The target was a universal stress protein from Syntrophobacteraceae: MIQRILVAFRFSQAAMAALKMAAHLARVHGARLQVFHALDYRLLHPQTPDERVLQMTREAEERFTRECRPLLEGVWHYGFNCWEADPAVEVVKLAEETRADLVVVGCHQVGDRPGITRLGMIGITIAQTAPCSVLLVPCPREPKEASSP

The starting antibody Fv, with heavy (HC) and light (LC) chains each numbered sequentially: VH: DVQLQESGPSLVKPSQTLSLTCSVTGDSISEAFWSWIRKFPGNRLEYMGFVAPTGTAIYNPSLKSRISITRDTSKNQYYLDLNSVTTEDTATYYCANYGLSYWGQGTLVTVSA VL: DIVLTQSPATLSVTPGNSVSLSCRASQSILKQLHWYQQKSHESPRLLIKYASRRTSGIPSRFSGSGSGTDFTLSINSVETEDFGMYFCQQSLKSLKTFGGGTKLEIK

Structure prediction before any mutation:
Amino acid sequence: MIQRILVAFRFSQAAMAALKMAAHLARVHGARLQVFHALDYRLLHPQTPDERVLQMTREAEERFTRECRPLLEGVWHYGFNCWEADPAVEVVKLAEETRADLVVVGCHQVGDRPGITRLGMIGITIAQTAPCSVLLVPCPREPKEASSP
Amino acid sequence: DVQLQESGPSLVKPSQTLSLTCSVTGDSISEAFWSWIRKFPGNRLEYMGFVAPTGTAIYNPSLKSRISITRDTSKNQYYLDLNSVTTEDTATYYCANYGLSYWGQGTLVTVSA
Amino acid sequence: DIVLTQSPATLSVTPGNSVSLSCRASQSILKQLHWYQQKSHESPRLLIKYASRRTSGIPSRFSGSGSGTDFTLSINSVETEDFGMYFCQQSLKSLKTFGGGTKLEIK
């Protein structure tokens, strides 16, 4: 039974597709939905002060409310968490710690690749080490473009 | 910002249940993870376990049959119950957030006859 | 269980001198290692997270390094307020573990 769904989330088109799928499954199963966005500690400047990291967390929470909450209408219970972490390690730990039945991860294709689904190292690690089923959600090819964390 | 405060008895008799409360202010406990840690005489720290936003808890295996961590989101509190205590459970008990960046001040609990 | 071994158990130092504290993990924990200070009658204080990232309000004389199994906390020009206990803690697994501690005391 799917009762607890964890989404490994970034603010990207691939992750939005994953979130939509996770929300659908949560509605169908009456499942709790937990969304986790890691501020990857490896991408932060070593001198980034904790106050800035806290601000980034608040900005992510506000952005989630603005951009993602409309997708979650009808989901019985959902939460959003964001903190500094190693993304793959933390998602796997959170899946265990929340006793998730399903982890949902987005994947995408980049224009110059071999033409198959791109599951980055974070997604590969999650799929190989998660304590539960992992659902990979593809999204349409997108143009190469930088996006916010 | 976030503040945690332990409360409960300072003296417990062997075989009784040690019960502590952590009161959290400055943030809601409902969407976060909350921990209990203890420090023995001799400065050894032991992570006891935590409660997740789902209400589920995970415990240190050394305590699994004796420990319960629960919460009451309406009171913004979470709790530690440790059953069948012995003098070896004498320690300072701390509540803390998931990342162990916010700690309560600690409460010394002595287990003696 | 991931065992963290701290050395030395006690370190005596004259204020103004620099010291290094060691933490060794029984298996690789990547950079999932954090350092805490605990002074007498106080709660533990998070100093360094992810091996090297100083938390807010921690003086620049504190620094951390290492990855895998070997980690070091360095204190450049120790001040009298720095005396106390220092613990390392791993977060690779949900069952967090602490090292046995290093006591930093005045020589």

All structures and effects on binding were computed with a model, not measured.

The first mutant carried aspartate in place of HC Thr56, in CDR-H2. The bottom line was improved predicted binding. Threonine had rested against target Arg99; aspartate kept that contact and formed salt bridges with Arg4 and Arg99, suggesting that negative charge suited this basic patch. This mutant became the parent, the base for further substitutions.

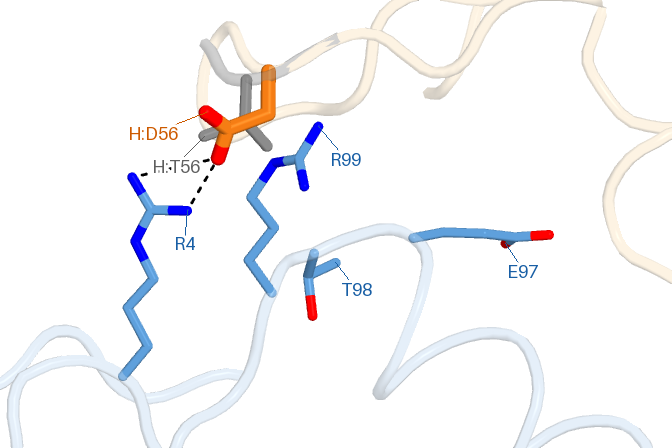
Aspartate (orange) in place of HC Thr56 (gray), with target Arg4, Thr98 and Arg99 (blue). Dashes in these pictures mark polar contacts in a single prediction; the discussion ignores those that don't recur across predictions.

With phenylalanine in place of nearby HC Thr54, the antibody was predicted to bind about as well as the parent. The ring kept threonine's contact with target Arg32 but exchanged Arg4 and Thr98 for His77 and Tyr78, apparently an even trade. The parent was retained.

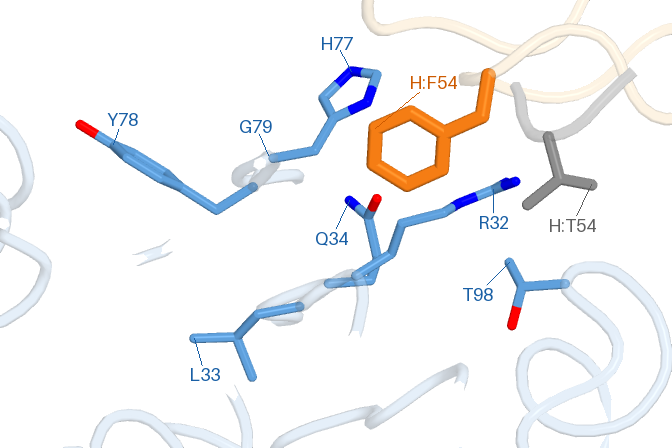
Phenylalanine in place of HC Thr54, with target Arg32, His77 and Tyr78.

Arginine in place of LC Tyr50, in CDR-L2, was flagged for a predicted loss of affinity. Arginine preserved the hydrogen bond to the backbone of target Glu84 but gave up tyrosine's packing against Tyr41 and Ala85. That lost packing probably mattered, and tyrosine stayed.

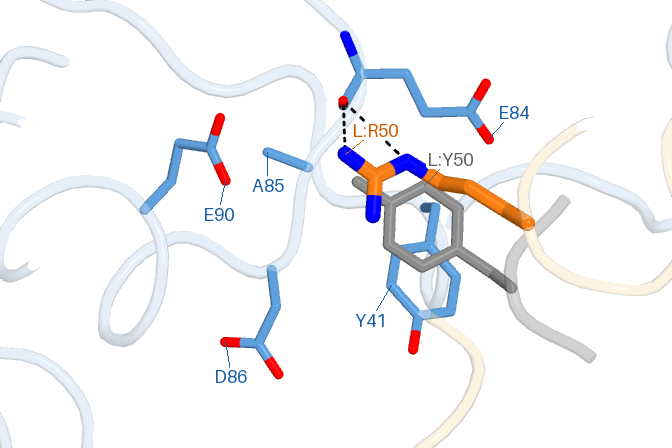
Arginine in place of LC Tyr50, with target Tyr41, Glu84 and Ala85.

With phenylalanine in place of the framework residue LC Lys49, modelled binding deteriorated sharply. Lysine had formed salt bridges with target Asp50 and Glu84, whereas the ring merely lay against Glu84. This acidic patch appeared to need a countercharge, and the substitution was dropped.

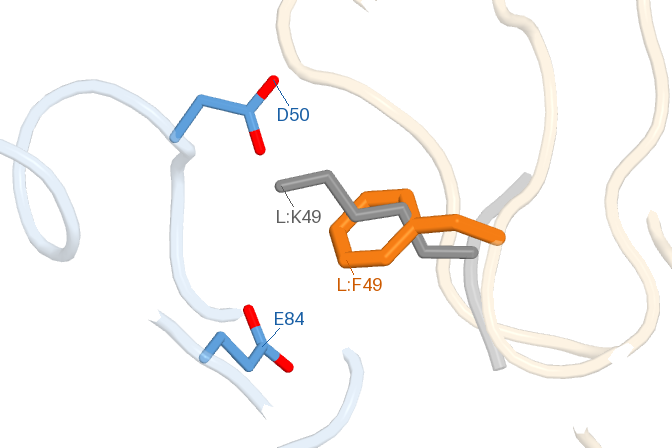
Phenylalanine in place of LC Lys49, with target Asp50 and Glu84.

According to the model, glutamine in place of HC Asp56 decreased binding. The neutral amide lost the salt bridges to target Arg4 and Arg99 and only grazed the latter. Polarity alone seemed a poor replacement for charge, so aspartate remained.

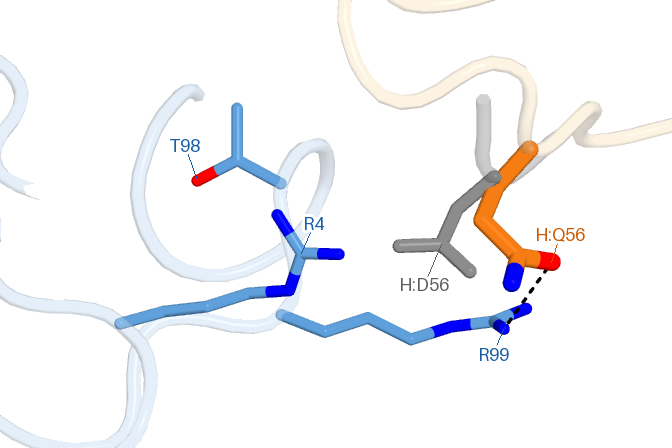
Glutamine in place of HC Asp56, with target Arg4 and Arg99.

The next mutant combined aspartate in place of HC Ala52, phenylalanine in place of HC Thr54, glutamine in place of HC Gly99 and arginine in place of LC Thr55. The net result was better predicted binding.

Where the old residues had made little or no contact, HC Asp52 paired with target Arg4, LC Arg55 paired with target Asp50, and HC Gln99 in CDR-H3 settled against target Trp83. HC Phe54 spread across the target's strands at Arg4, Arg32, Gln34, His77 and Tyr78. Matched charges and broader packing plausibly helped, though no single substitution could be credited. All four passed into the new parent.

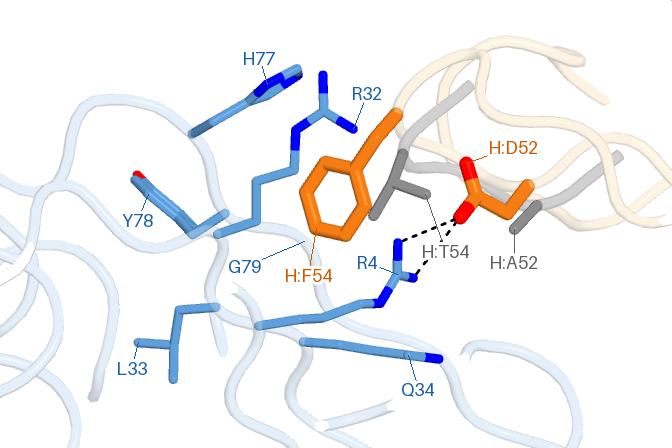
Phenylalanine in place of HC Thr54 and aspartate in place of HC Ala52, with target Arg4, Arg32 and Tyr78 and the old binder overlaid on the new pose.

The mutant bearing arginine in place of HC Glu31, in CDR-H1, was expected to hold the target about as well as the parent. Its salt bridge switched from target Arg69 to Glu61, while its backbone hydrogen bond to target Asn81 persisted. Either charge could apparently find a partner here, and glutamate was kept.

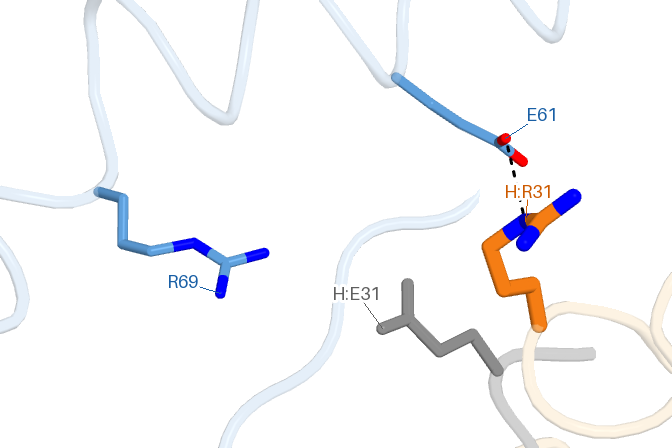
Arginine in place of HC Glu31, with target Glu61 and Arg69.

Asparagine in place of HC Ile58, in CDR-H2, registered as a predicted gain in affinity. Like isoleucine, it leaned on target Glu97, but it added a hydrogen bond to that residue's backbone. The backbone of HC Ala57 also bonded to target Arg99. A small amide seemed to suit this polar helix end, and the mutant became the parent.

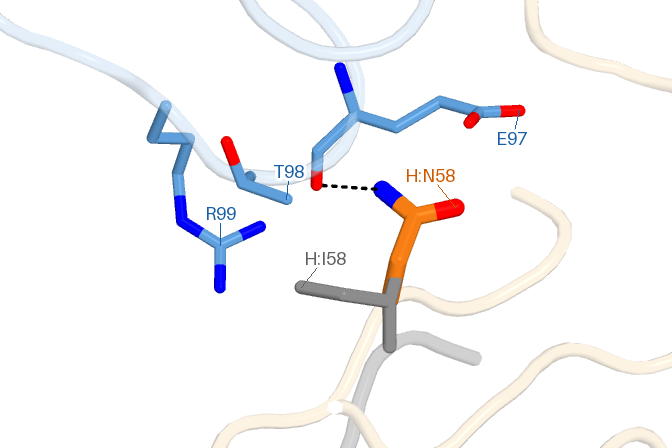
Asparagine in place of HC Ile58, with target Glu97 and Arg99.

With phenylalanine in place of LC Leu92, in CDR-L3, computed binding held steady. Either side chain lay against target Val89, so the larger ring found no new partner. Leucine stayed.

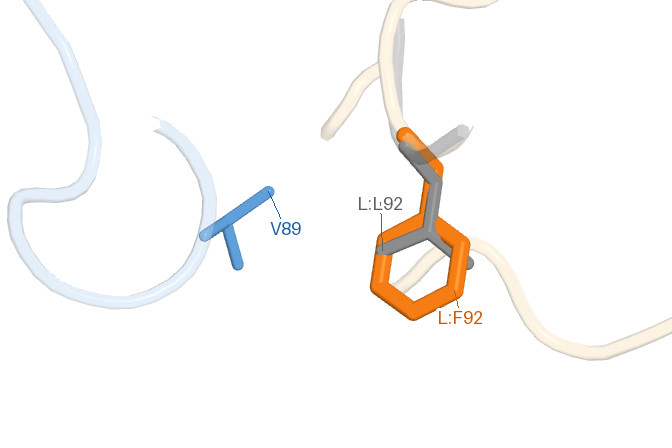
Phenylalanine in place of LC Leu92, with target Val89.

Asparagine in place of HC Pro53, valine in place of HC Phe54, and glutamate in place of both LC Gln32 and LC Tyr50 came together. In the model, they greatly decreased binding.

HC Asn53 gained hydrogen bonds to target Gln34 and Asn81, but the smaller HC Val54 no longer reached target Arg4 or His77, and HC Asp52 lost its salt bridge. LC Glu32, in CDR-L1, paired with target Lys93 yet sat near the like-charged Glu90, while LC Glu50 let go of target Glu84. Reduced packing and charge repulsion may both have contributed. The parent stood.

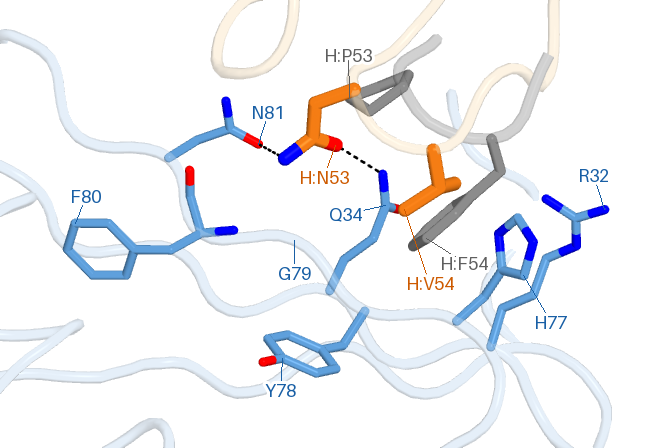
Valine in place of HC Phe54 and asparagine in place of HC Pro53, with target Gln34, His77 and Asn81.

Another mutant had methionine in place of HC Phe33, proline in place of HC Asp52, glycine in place of LC Ser56 and valine in place of LC Ser91. The upshot was poorer predicted binding.

HC Met33 still touched target Trp83 and Leu94 but not Asn81 or Thr98. HC Pro52 could not pair with target Arg4, and LC Gly56 lost the hydrogen bond to target Glu51. LC Val91 kept its backbone bond to target Lys93. Any of the losses could have been responsible, and the set was discarded.

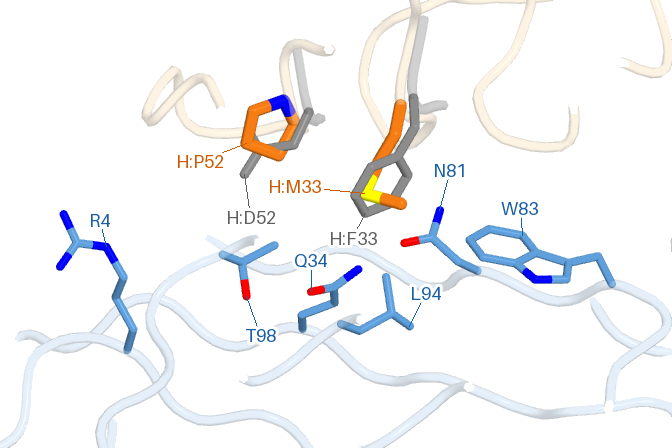
Methionine in place of HC Phe33 and proline in place of HC Asp52, with target Arg4, Trp83 and Leu94.

Bearing only histidine in place of HC Phe33, in CDR-H1, the antibody was predicted to bind less well than the parent. Phenylalanine had spanned target Asn81, Trp83, Leu94 and Thr98; histidine reached only Trp83. The smaller, polar ring probably fitted this partly hydrophobic surface poorly, so phenylalanine remained.

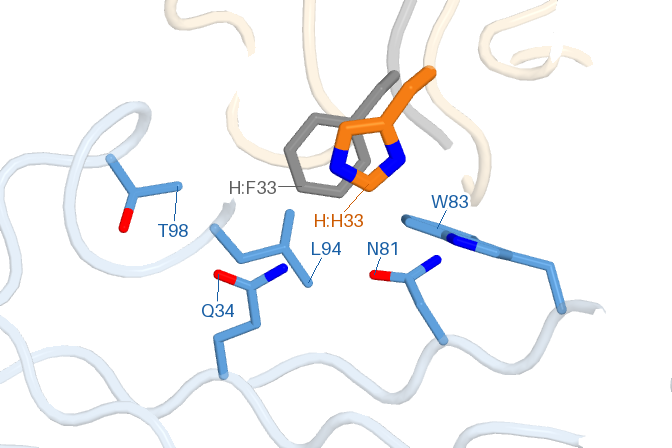
Histidine in place of HC Phe33, with target Trp83, Leu94 and Thr98.

Methionine in place of LC Tyr50 came up as roughly neutral for predicted affinity. It lost the hydrogen bond to the backbone of target Glu84 but, unlike arginine or glutamate, packed against both Tyr41 and Glu84. That packing seemed more important than the bond. LC Lys49 also lost its bridge to target Glu84 without evident cost. The parent was unchanged.

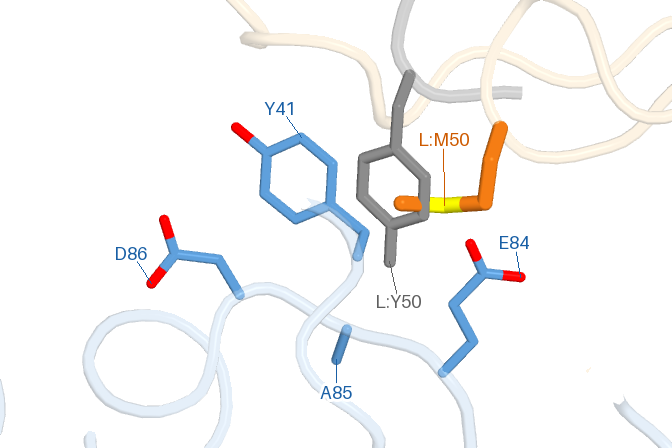
Methionine in place of LC Tyr50, with target Tyr41 and Glu84.

With glycine in place of HC Pro53, leucine in place of HC Asn58, asparagine in place of HC Tyr98 and glutamine in place of LC Ser94, modelled binding fell below the parent's.

HC Tyr98, in CDR-H3, had pressed against target Trp83 and hydrogen-bonded to Glu97, whereas asparagine hardly reached the target. HC Leu58 lacked the bond to target Glu97's backbone, and HC Gly53 made no lasting contact. These changes presumably outweighed the new contact between LC Gln94 and target Lys93. None was kept.

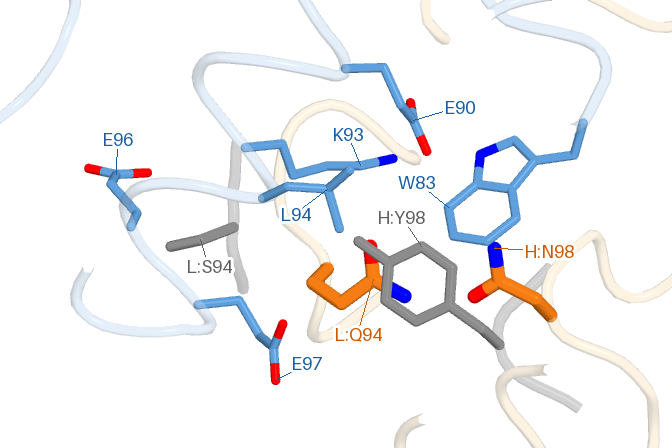
Asparagine in place of HC Tyr98 and glutamine in place of LC Ser94, with target Trp83, Lys93 and Glu97.

Lysine in place of HC Phe50 was combined with serine in place of HC Asp52, glutamine in place of HC Asn58 and asparagine in place of LC Ser94. The model indicated decreased binding.

HC Lys50 gained a salt bridge to target Glu97, and HC Gln58 and LC Asn94 hydrogen-bonded to target Glu96. However, HC Ser52 lost the bridge to target Arg4, and HC Phe33 slipped off target Asn81 and Trp83. The new polar contacts apparently did not compensate, and the parent was retained.

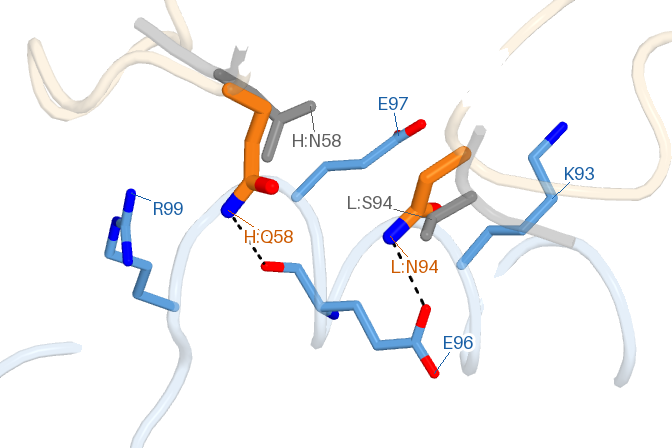
Glutamine in place of HC Asn58 and asparagine in place of LC Ser94, with target Glu96 and Glu97.

The best design carried HC Asp52, Phe54, Asp56, Asn58 and Gln99 with LC Arg55. It had a confidently modelled interface and was predicted to bind far better than the starting antibody: VH: DVQLQESGPSLVKPSQTLSLTCSVTGDSISEAFWSWIRKFPGNRLEYMGFVDPFGDANYNPSLKSRISITRDTSKNQYYLDLNSVTTEDTATYYCANYQLSYWGQGTLVTVSA VL: DIVLTQSPATLSVTPGNSVSLSCRASQSILKQLHWYQQKSHESPRLLIKYASRRRSGIPSRFSGSGSGTDFTLSINSVETEDFGMYFCQQSLKSLKTFGGGTKLEIK

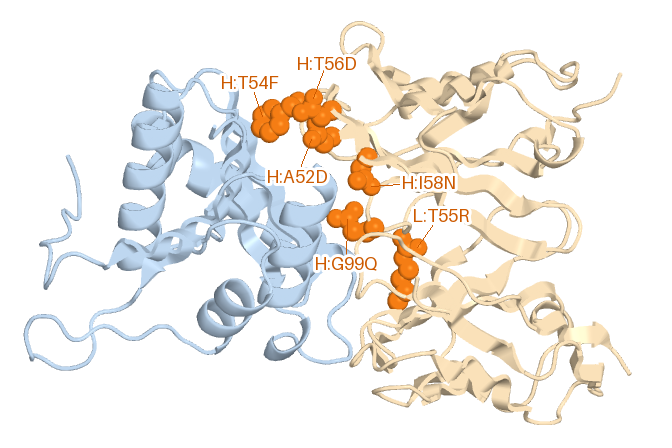
The final complex, with the target pale blue, the antibody pale orange and the substituted side chains as orange spheres.

Overall, the predictions favored opposite charges on two loops, with aromatic packing alongside. In CDR-H2, acidic HC Asp52 and Asp56 suited the target's basic patch of Arg4, Arg32 and Arg99. Around CDR-L2, basic LC Lys49, Arg53 and Arg55 suited target Asp50 and Glu84. Aromatic HC Phe33 and Tyr98 covered target Trp83 and the neighboring helix, where the small amide of HC Asn58 bonded to the backbone. LC position 50 needed a side chain that packed against both target Tyr41 and Glu84, as tyrosine and methionine did.

HC position 31 and LC position 92 tolerated the changes tried, and HC Phe54 accompanied a predicted gain only in combination. The predictions argued against neutralizing HC Asp56 or LC Lys49, placing a charge at LC position 50, or trading aromatic packing for scattered polar contacts.